# Editing an antibody Fv against an HPr family phosphocarrier protein

The binder, an antibody Fv, covers a patch of helices and adjoining loops on an HPr family phosphocarrier protein from a Planctomycetaceae bacterium. The helices present leucine, methionine, threonine and lysine side chains, while the loops add histidine, asparagine and exposed backbone.

Target sequence: MGDDSSFNGDSVRRSVRLECANGLHLTPITALVKKASEFGADIRIRFDGKMANAKSAMDLMLLGATFGAELDVEVTGDDALPAMEAIASVLAEKRD

Starting design: VH: QVQLVQSGAEVKKPGSSVKVSCKASGYTFSDYTIHWVRQAPGQGLEWIGWILLAIDMIEYNEKFKGKATITADESTNTAYMELSSLRSEDTAVYYCARGRDGSGLEYWGQGTLVTVSS VL: DIQMTQSPSTLSASVGDRVTITCRSSQSLSLFGGIDWLEWYQQKPGKAPKLLIYKASSLQSGVPARFSGSGSGTEFTLTISSLQPDDFATYYCFQDNGLSGTFGQGTKVEVK

Computed backbone of the complex, before any changes:
């Protein structure tokens, strides 16, 4: 049961599959951080019990996300809907 | 055409500092890493660190923390590596190289000889 | 802090020989689902290094097919199937885990 998703009224939450064949390495991380930084929203990505600020390359690297990982994305802020759409698009882009 | 052109050779006294430049062209400068690598005469390659401007990230070999300072200027497409408190063992050829993880260091500058002598 | 050890340090060989150079890391180089982030470089005197192999076994464009890379985890091998005159050089392995890089100490391949 996902308690966090049930009780966060101003956040947008979505599960996104990582489609980078080599996982979440520095190249897709660079694309993700650049995109996330266009938005004022607070963007959090969770995987395997770890959480990353999507505006932090170090946080994202430490997730250790592999090809096909199911990433829990939570976006909070006035621009949360367009930010979520943009982030999901970057994560789902087939790379490598 | 990707090209990395480094500043010219330097002769320095012990205790001084040196700043080597690496001017990049032919690609979007901020999107790729620039690595710094040195090679003392007759010795192997030694990694100093890298910078990636797109995400404001800089990483150093632990040996060079406090000794080397890597910077870049996107407006001139130029990376810099400064060494402080120079000693004779800092005499080396210093290279910049463009990288992208998963693809290796495909493009290298011509090298800059830094000689530290009394 | 990853250490990289190459062997041998120096290798004498003749044109036509099969040459094998090994590189061992102090930690596994397998990241992101088993991809080995190891590269091989060739360097000739007075010249910058040249990329030969990336991701342990992928041949860089323009590199002759006699070069190949193999191995995983902590042990990696560069092989030259039939040594040519142009192949007398020093070879380095390099790991890049996206946070730090480490070169091996090098292997000089010289004329027997």
């Amino acid at each position: 049961m996902g308690d966090d998703s049930s009780f966060n009224g101003d956040s947008v939450r979505r599960s996104v599959r990582l489609e980078c064949a080599n996982g979440l390495h520095l190249t897709p991380i660079t694309a993700l951080v650049k995109k996330a930084s266009e938005f004022g929203a607070d963007i959090r990505i969770r995987f395997d019990g770890k959480m990353a600020n999507a505006k932090s390359a170090m946080d994202l690297m430490l997730l250790g996300a592999t090809f096909g990982a199911e990433l829990d994305v939570e976006v909070t802020g006035d621009d949360a809907l367009p930010a979520m759409e943009a982030i999901a698009s970057v994560l789902a882009e087939k790379r490598d | 055409q990707v090209q990395l052109v480094q500043s010219g050779a330097e002769v320095k006294k012990p205790g001084s500092s040196v700043k080597v430049s690496c001017k990049a062209s032919g690609y979007t400068f901020s999107d790729y890493t620039i690595h710094w690598v040195r090679q003392a005469p007759g010795q192997g390659l030694e990694w100093i660190g890298w910078i990636l401007l797109a995400i404001d990230m800089i990483e150093y070999n632990e040996k060079f923390k406090g000794k080397a300072t890597i910077t870049a200027d996107e407006s001139t497409n130029t990376a810099y590596m400064e060494l402080s408190s120079l000693r004779s063992e800092d005499t080396a050829v210093y290279y910049c190289a463009r990288g992208r993880d998963g693809s290796g260091l495909e493009y290298w500058g011509q090298g800059t000889l830094v000689t530290v002598s009394s | 802090d990853i250490q990289m050890t190459q062997s041998p340090s120096t290798l004498s060989a003749s044109v036509g020989d099969r040459v094998t150079i090994t590189c061992r890391s102090s930690q596994s180089l397998s990241l992101f689902g088993g991809i080995d982030w190891l590269e091989w470089y060739q360097q000739k005197p007075g010249k910058a290094p040249k990329l030969l192999i990336y991701k342990a076994s992928s041949l860089q464009s323009g590199v002759p097919a006699r070069f190949s890379g193999s191995g995983s985890g902590t042990e990696f091998t560069l092989t030259i199937s039939s040594l040519q005159p142009d192949d007398f050089a020093t070879y380095y392995c390099f790991q890049d885990n996206g946070l730090s890089g480490t070169f091996g100490q090098g292997t000089k391949v010289e004329v027997k």

Numbering is sequential along each chain and follows no antibody scheme. Every structure and outcome here is computed, with a model's score standing in for an assay.

At the start, heavy-chain Trp50 and Leu52 rest on target Leu26, and heavy-chain Asp101 hydrogen-bonds to target His25 and Thr27. The light chain covers target residues 22 to 25, Met58 and Met61. Each step edits the incumbent, the best design so far.

## Step 1: heavy-chain D31S+L52I+D101R, light-chain G33Y

These edits are predicted to weaken binding greatly, and the model finds no reliable pose. They remove heavy-chain Asp31's salt bridge to target Lys34 and reverse the charge at heavy-chain 101. Either could be costly, but the four edits cannot be separated.

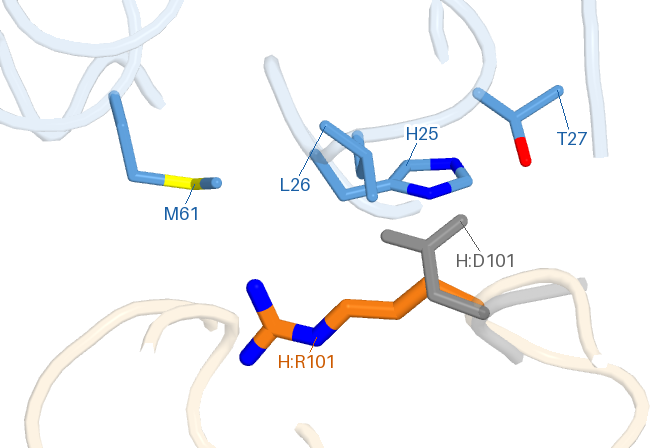
Heavy-chain D101R overlaid on the incumbent's pose near target His25, Leu26 and Thr27, with the old side chain gray, the new one orange and target residues blue. Dashes in these pictures mark polar contacts in a single prediction; the text follows the consensus of the predictions, so the two can differ.

## Step 2: heavy-chain L52V+I55G, light-chain G33H

This variant is a poorer predicted binder. Light-chain His33 gains packing on the target loops and a hydrogen bond to the backbone of target Leu24, while neighboring Phe32 loses contacts there. The shortened heavy-chain residues 52 and 55 now only graze target Leu26, Thr30 and Val33. The lost packing may outweigh the gains.

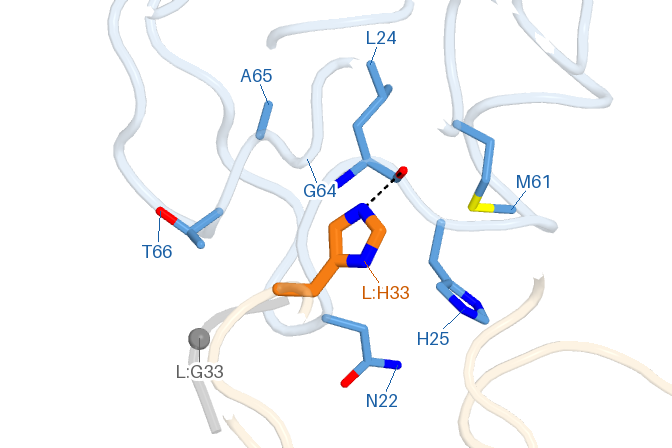
Light-chain G33H beside target Leu24, His25 and Gly64.

## Step 3: heavy-chain D101L

D101L alone is predicted to be harmful. In CDR-H3, Asp101 hydrogen-bonds to target His25 and Thr27 and to the backbone of Leu26 and Thr27. Leucine still packs against target His25 and Leu26 but makes none of these bonds, suggesting that the site needs acceptor atoms as well as bulk.

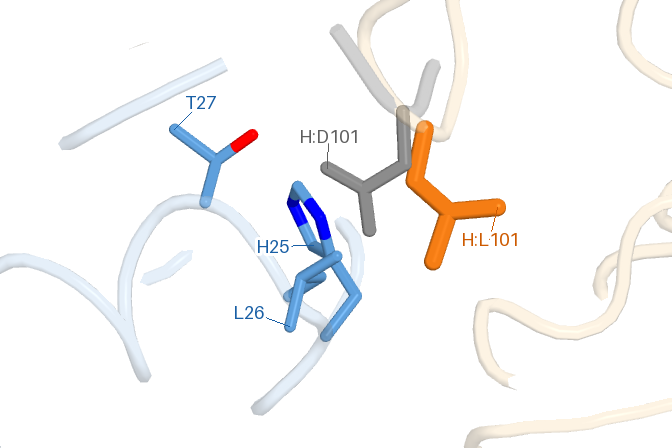
Heavy-chain D101L with target His25, Leu26 and Thr27.

## Step 4: heavy-chain L52R+I55A+E59D, light-chain G33A

The combination is far inferior by the score, and its placement is uncertain. Heavy-chain Arg52 would bring a charge beside nonpolar target Leu26, and Ala55 would offer less surface to target Thr30 and Val33. Both are plausible causes, since the other two positions scarcely touched the target.

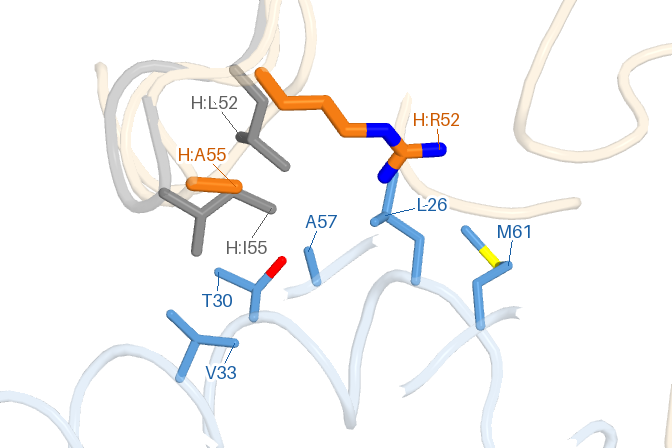
Heavy-chain L52R+I55A overlaid on the incumbent's pose near target Leu26, Thr30 and Val33.

## Step 5: heavy-chain A54R+M57Y+R100G+D101N

Predicted binding weakens sharply, leaving no dependable pose. Heavy-chain Asn101 keeps aspartate's shape but loses its charge and trades an acceptor for a donor. Heavy-chain Arg54 would also bring positive charge near target Lys34. Neither effect is isolated.

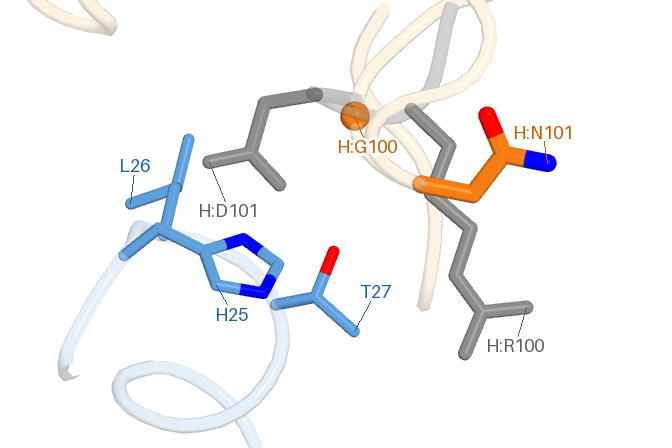
Heavy-chain R100G+D101N overlaid on the incumbent's pose beside target His25, Leu26 and Thr27.

## Step 6: heavy-chain L52V+I55W+D101N, light-chain G33Q

This set is predicted to be very harmful, and its contacts cannot be read with confidence. Besides losing heavy-chain Asp101, it puts a bulky tryptophan where heavy-chain Ile55 fitted against target Thr30 and Val33, possibly crowding the helix.

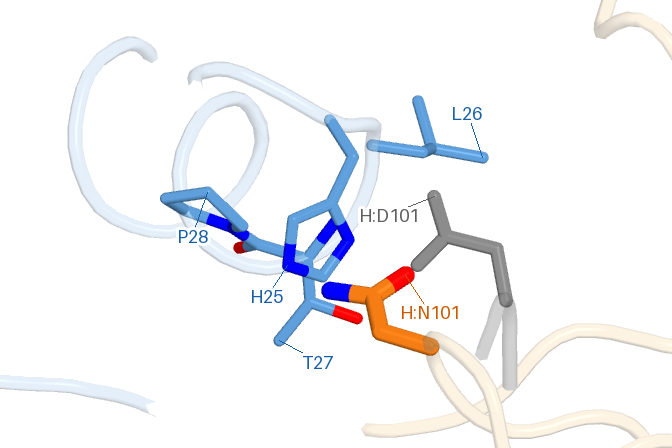
Heavy-chain D101N overlaid on the incumbent's pose near target residues His25 to Pro28.

## Step 7: heavy-chain L52A+D101G, light-chain F32L

The result is a much poorer predicted binder with no trustworthy pose. All three edits shrink side chains that contacted the target between Gly23 and Thr27. With so much removed at once, the step says little about any single edit.

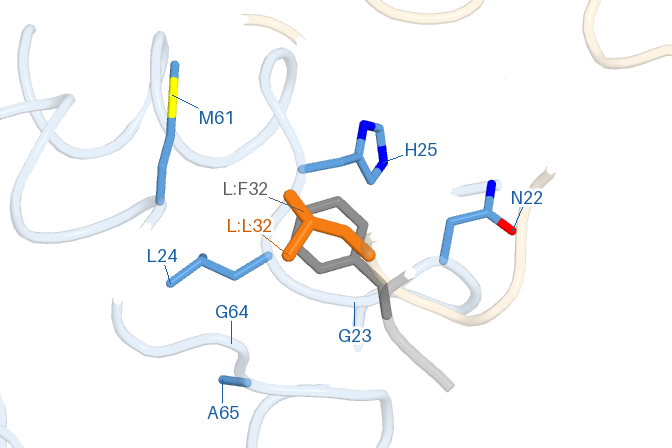
Light-chain F32L near target Gly23, Leu24, His25 and Met61.

## Step 8: heavy-chain A54G

A54G is predicted to weaken binding. Alanine's methyl group in CDR-H2 packs against target Lys34, which glycine hardly reaches. The loss of this small contact, or a more flexible loop, could explain the drop.

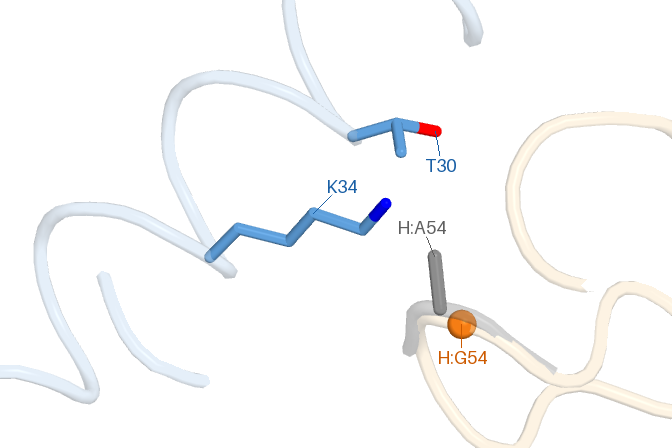
Heavy-chain A54G beside target Thr30 and Lys34.

## Step 9: heavy-chain D31Y

D31Y is inferior by the score. Tyrosine in CDR-H1 packs on target Lys34 but gives up aspartate's salt bridge, apparently a poor trade. At target Asn22, light-chain Lys55 gains a hydrogen bond and light-chain Trp37 loses contact. The starting design remains the incumbent.

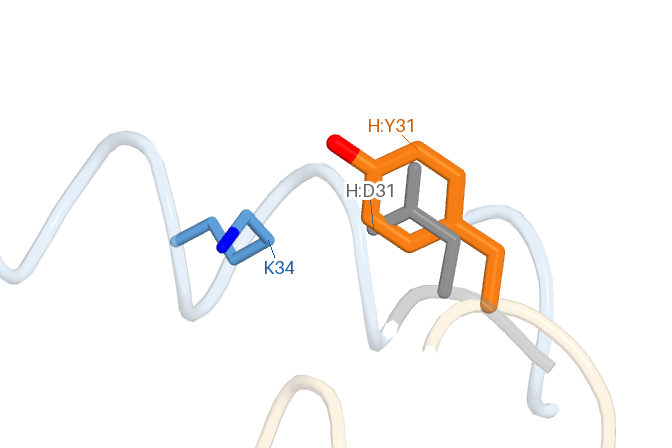
Heavy-chain D31Y facing target Lys34.

## Step 10: heavy-chain L52Y+R100K, light-chain G98Y

Together these edits are predicted to strengthen binding, and all three enter the incumbent. Heavy-chain Tyr52 keeps the contact with target Leu26 and adds packing and a hydrogen bond to Thr30, a good match for a ring tipped with a hydroxyl. In CDR-L3, Tyr98 reaches target Leu26 and Met61, where glycine offered almost nothing.

Heavy-chain Lys100, like the arginine before it, only brushes target Thr27. The tyrosines are thus the likelier contributors, though neither is tested alone.

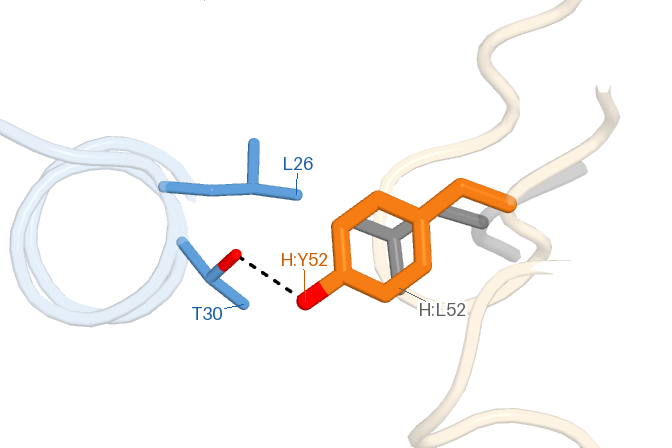
Heavy-chain L52Y against target Leu26 and Thr30.

## Step 11: light-chain L99F

L99F is predicted to be harmless but brings no clear gain, so it is not kept. Leucine packs on target Met58, and phenylalanine extends to Met61 and Leu62 as well. A wider footprint does not by itself improve the prediction.

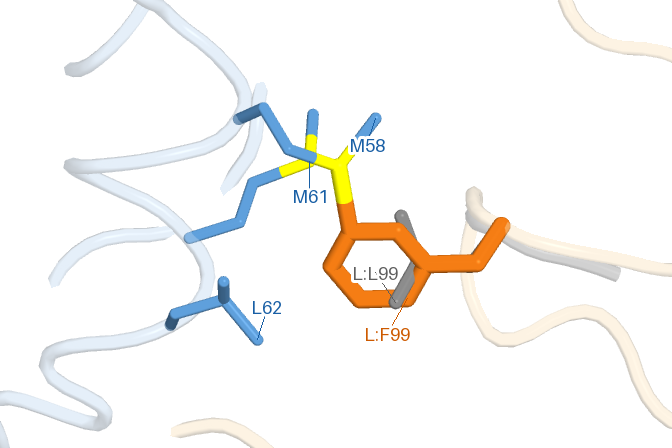
Light-chain L99F with target Met58, Met61 and Leu62.

## Step 12: light-chain F32L

F32L is predicted to be helpful and joins the incumbent. In this background both residues pack on target Met61. The gains lie elsewhere: light-chain Trp37 recovers a contact with target Asn22 lost in step 10, and light-chain Leu99 reaches Met61. The smaller side chain in CDR-L1 may let its neighbors settle closer. The same edit appeared in step 7, showing how a group's outcome can conceal a useful member.

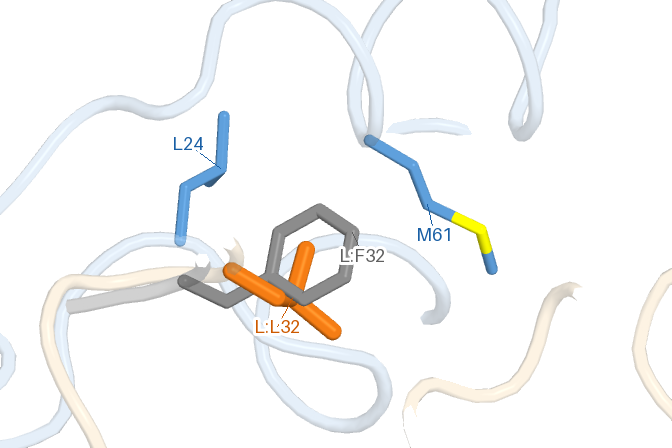
Light-chain F32L beside target Leu24 and Met61.

## Step 13: light-chain Y98L

Y98L yields a poorer predicted binder and is set aside. Leucine keeps the contact with target Leu26 and adds Met61, but heavy-chain Tyr52 loses its packing on target Thr30, and light-chain Leu99 loses Met61. In this background, the cost seems to fall on other residues.

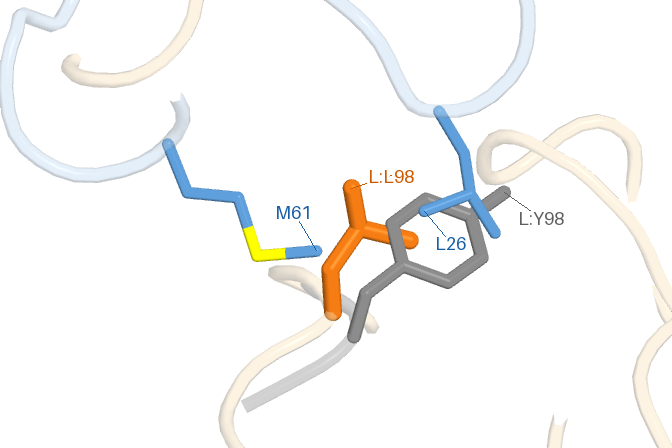
Light-chain Y98L near target Leu26 and Met61.

## Step 14: heavy-chain W50F+I55P+D101L, light-chain G33N

This variant is far inferior by the score, with no convincing pose. It repeats heavy-chain D101L, unfavorable alone in step 3. Proline at heavy-chain 55 may also distort CDR-H2 where it meets target Thr30 and Val33.

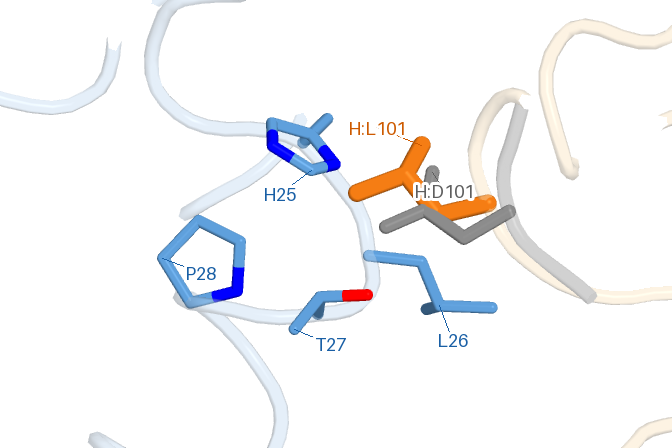
Heavy-chain D101L overlaid on the incumbent's pose beside target residues His25 to Pro28.

## Step 15: light-chain L29I+Y98L+L99M+G101L

The four edits make a better predicted binder, which becomes the incumbent. Light-chain Leu98 still packs on target Leu26, and flexible Met99 adds target Leu62 to the contacts with Met58 and Met61. Light-chain residues 29 and 101 make no lasting target contact before or after, though they could influence loop shape.

The contacts do not fully explain the gain, since Y98L alone was unfavorable and Phe99 reached the same target residues without benefit. Credit belongs to the combination.

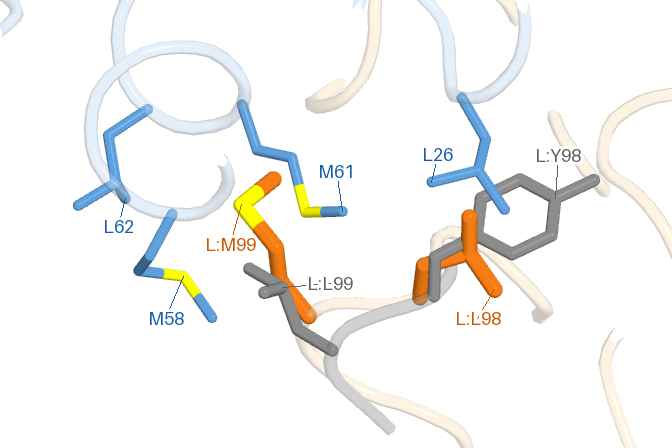
Light-chain Y98L+L99M with target Leu26, Met58, Met61 and Leu62.

## Step 16: light-chain W37K

W37K is predicted to weaken binding severely and is discarded. Tryptophan packs against target Asn22 and His25, whereas lysine only skims His25. Light-chain Leu32 also loses its contacts with target His25 and Met61. The broad ring probably both covers the target loop and supports CDR-L1, which a thin, charged side chain cannot do.

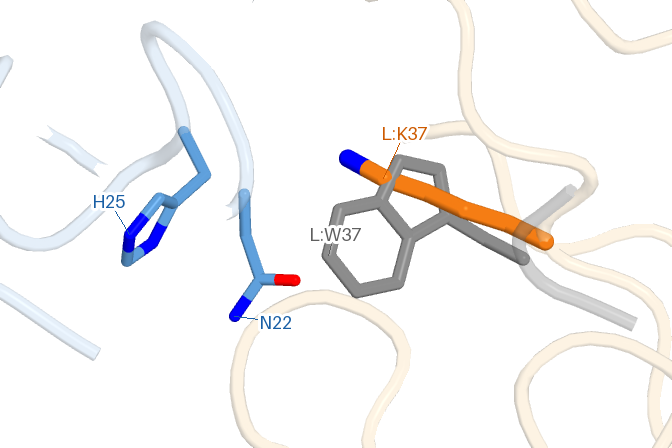
Light-chain W37K beside target Asn22 and His25.

## The resulting design

The best design is that of step 15, a far better predicted binder than the start, with a confidently modelled interface. It carries heavy-chain L52Y+R100K and light-chain L29I+F32L+G98L+L99M+G101L.

Final sequence: VH: QVQLVQSGAEVKKPGSSVKVSCKASGYTFSDYTIHWVRQAPGQGLEWIGWIYLAIDMIEYNEKFKGKATITADESTNTAYMELSSLRSEDTAVYYCARGKDGSGLEYWGQGTLVTVSS VL: DIQMTQSPSTLSASVGDRVTITCRSSQSISLLGGIDWLEWYQQKPGKAPKLLIYKASSLQSGVPARFSGSGSGTEFTLTISSLQPDDFATYYCFQDNLMSLTFGQGTKVEVK

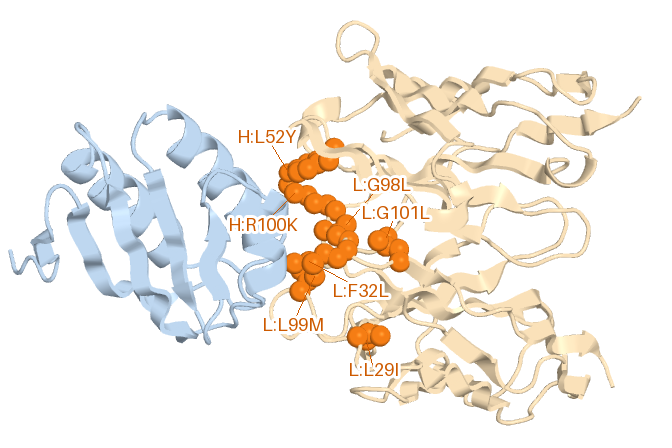
The whole final complex, with the target pale blue, the binder pale orange and side chains that differ from the start as orange spheres.

## What this target wants from a binder

Around target His25 and Thr27, the predictions favor a small hydrogen-bond acceptor, aspartate, at heavy-chain 101. Every variant replacing it scores lower, although only leucine is tested alone. They also favor a broad aromatic ring at light-chain 37, against target Asn22 and His25.

On the helices, the favored designs mostly offer nonpolar packing. Heavy-chain Tyr52 and light-chain Leu98 cover target Leu26, with the tyrosine also hydrogen-bonding to Thr30, and heavy-chain Ile55 meets Thr30 and Val33. Heavy-chain Met57 and light-chain Leu32 and Met99 share the patch formed by target Met58, Met61 and Leu62. Near target Lys34, single edits favor keeping heavy-chain Asp31 and Ala54, though neither is a main contact in the final model.

The predictions argue against removing the heavy-chain 101 hydrogen bonds or trading the light-chain 37 ring for lysine. More tentatively, they argue against shrinking heavy-chain 52 and 55. Extra bulk is not reliably favored, and an edit's predicted value can depend on its neighbors.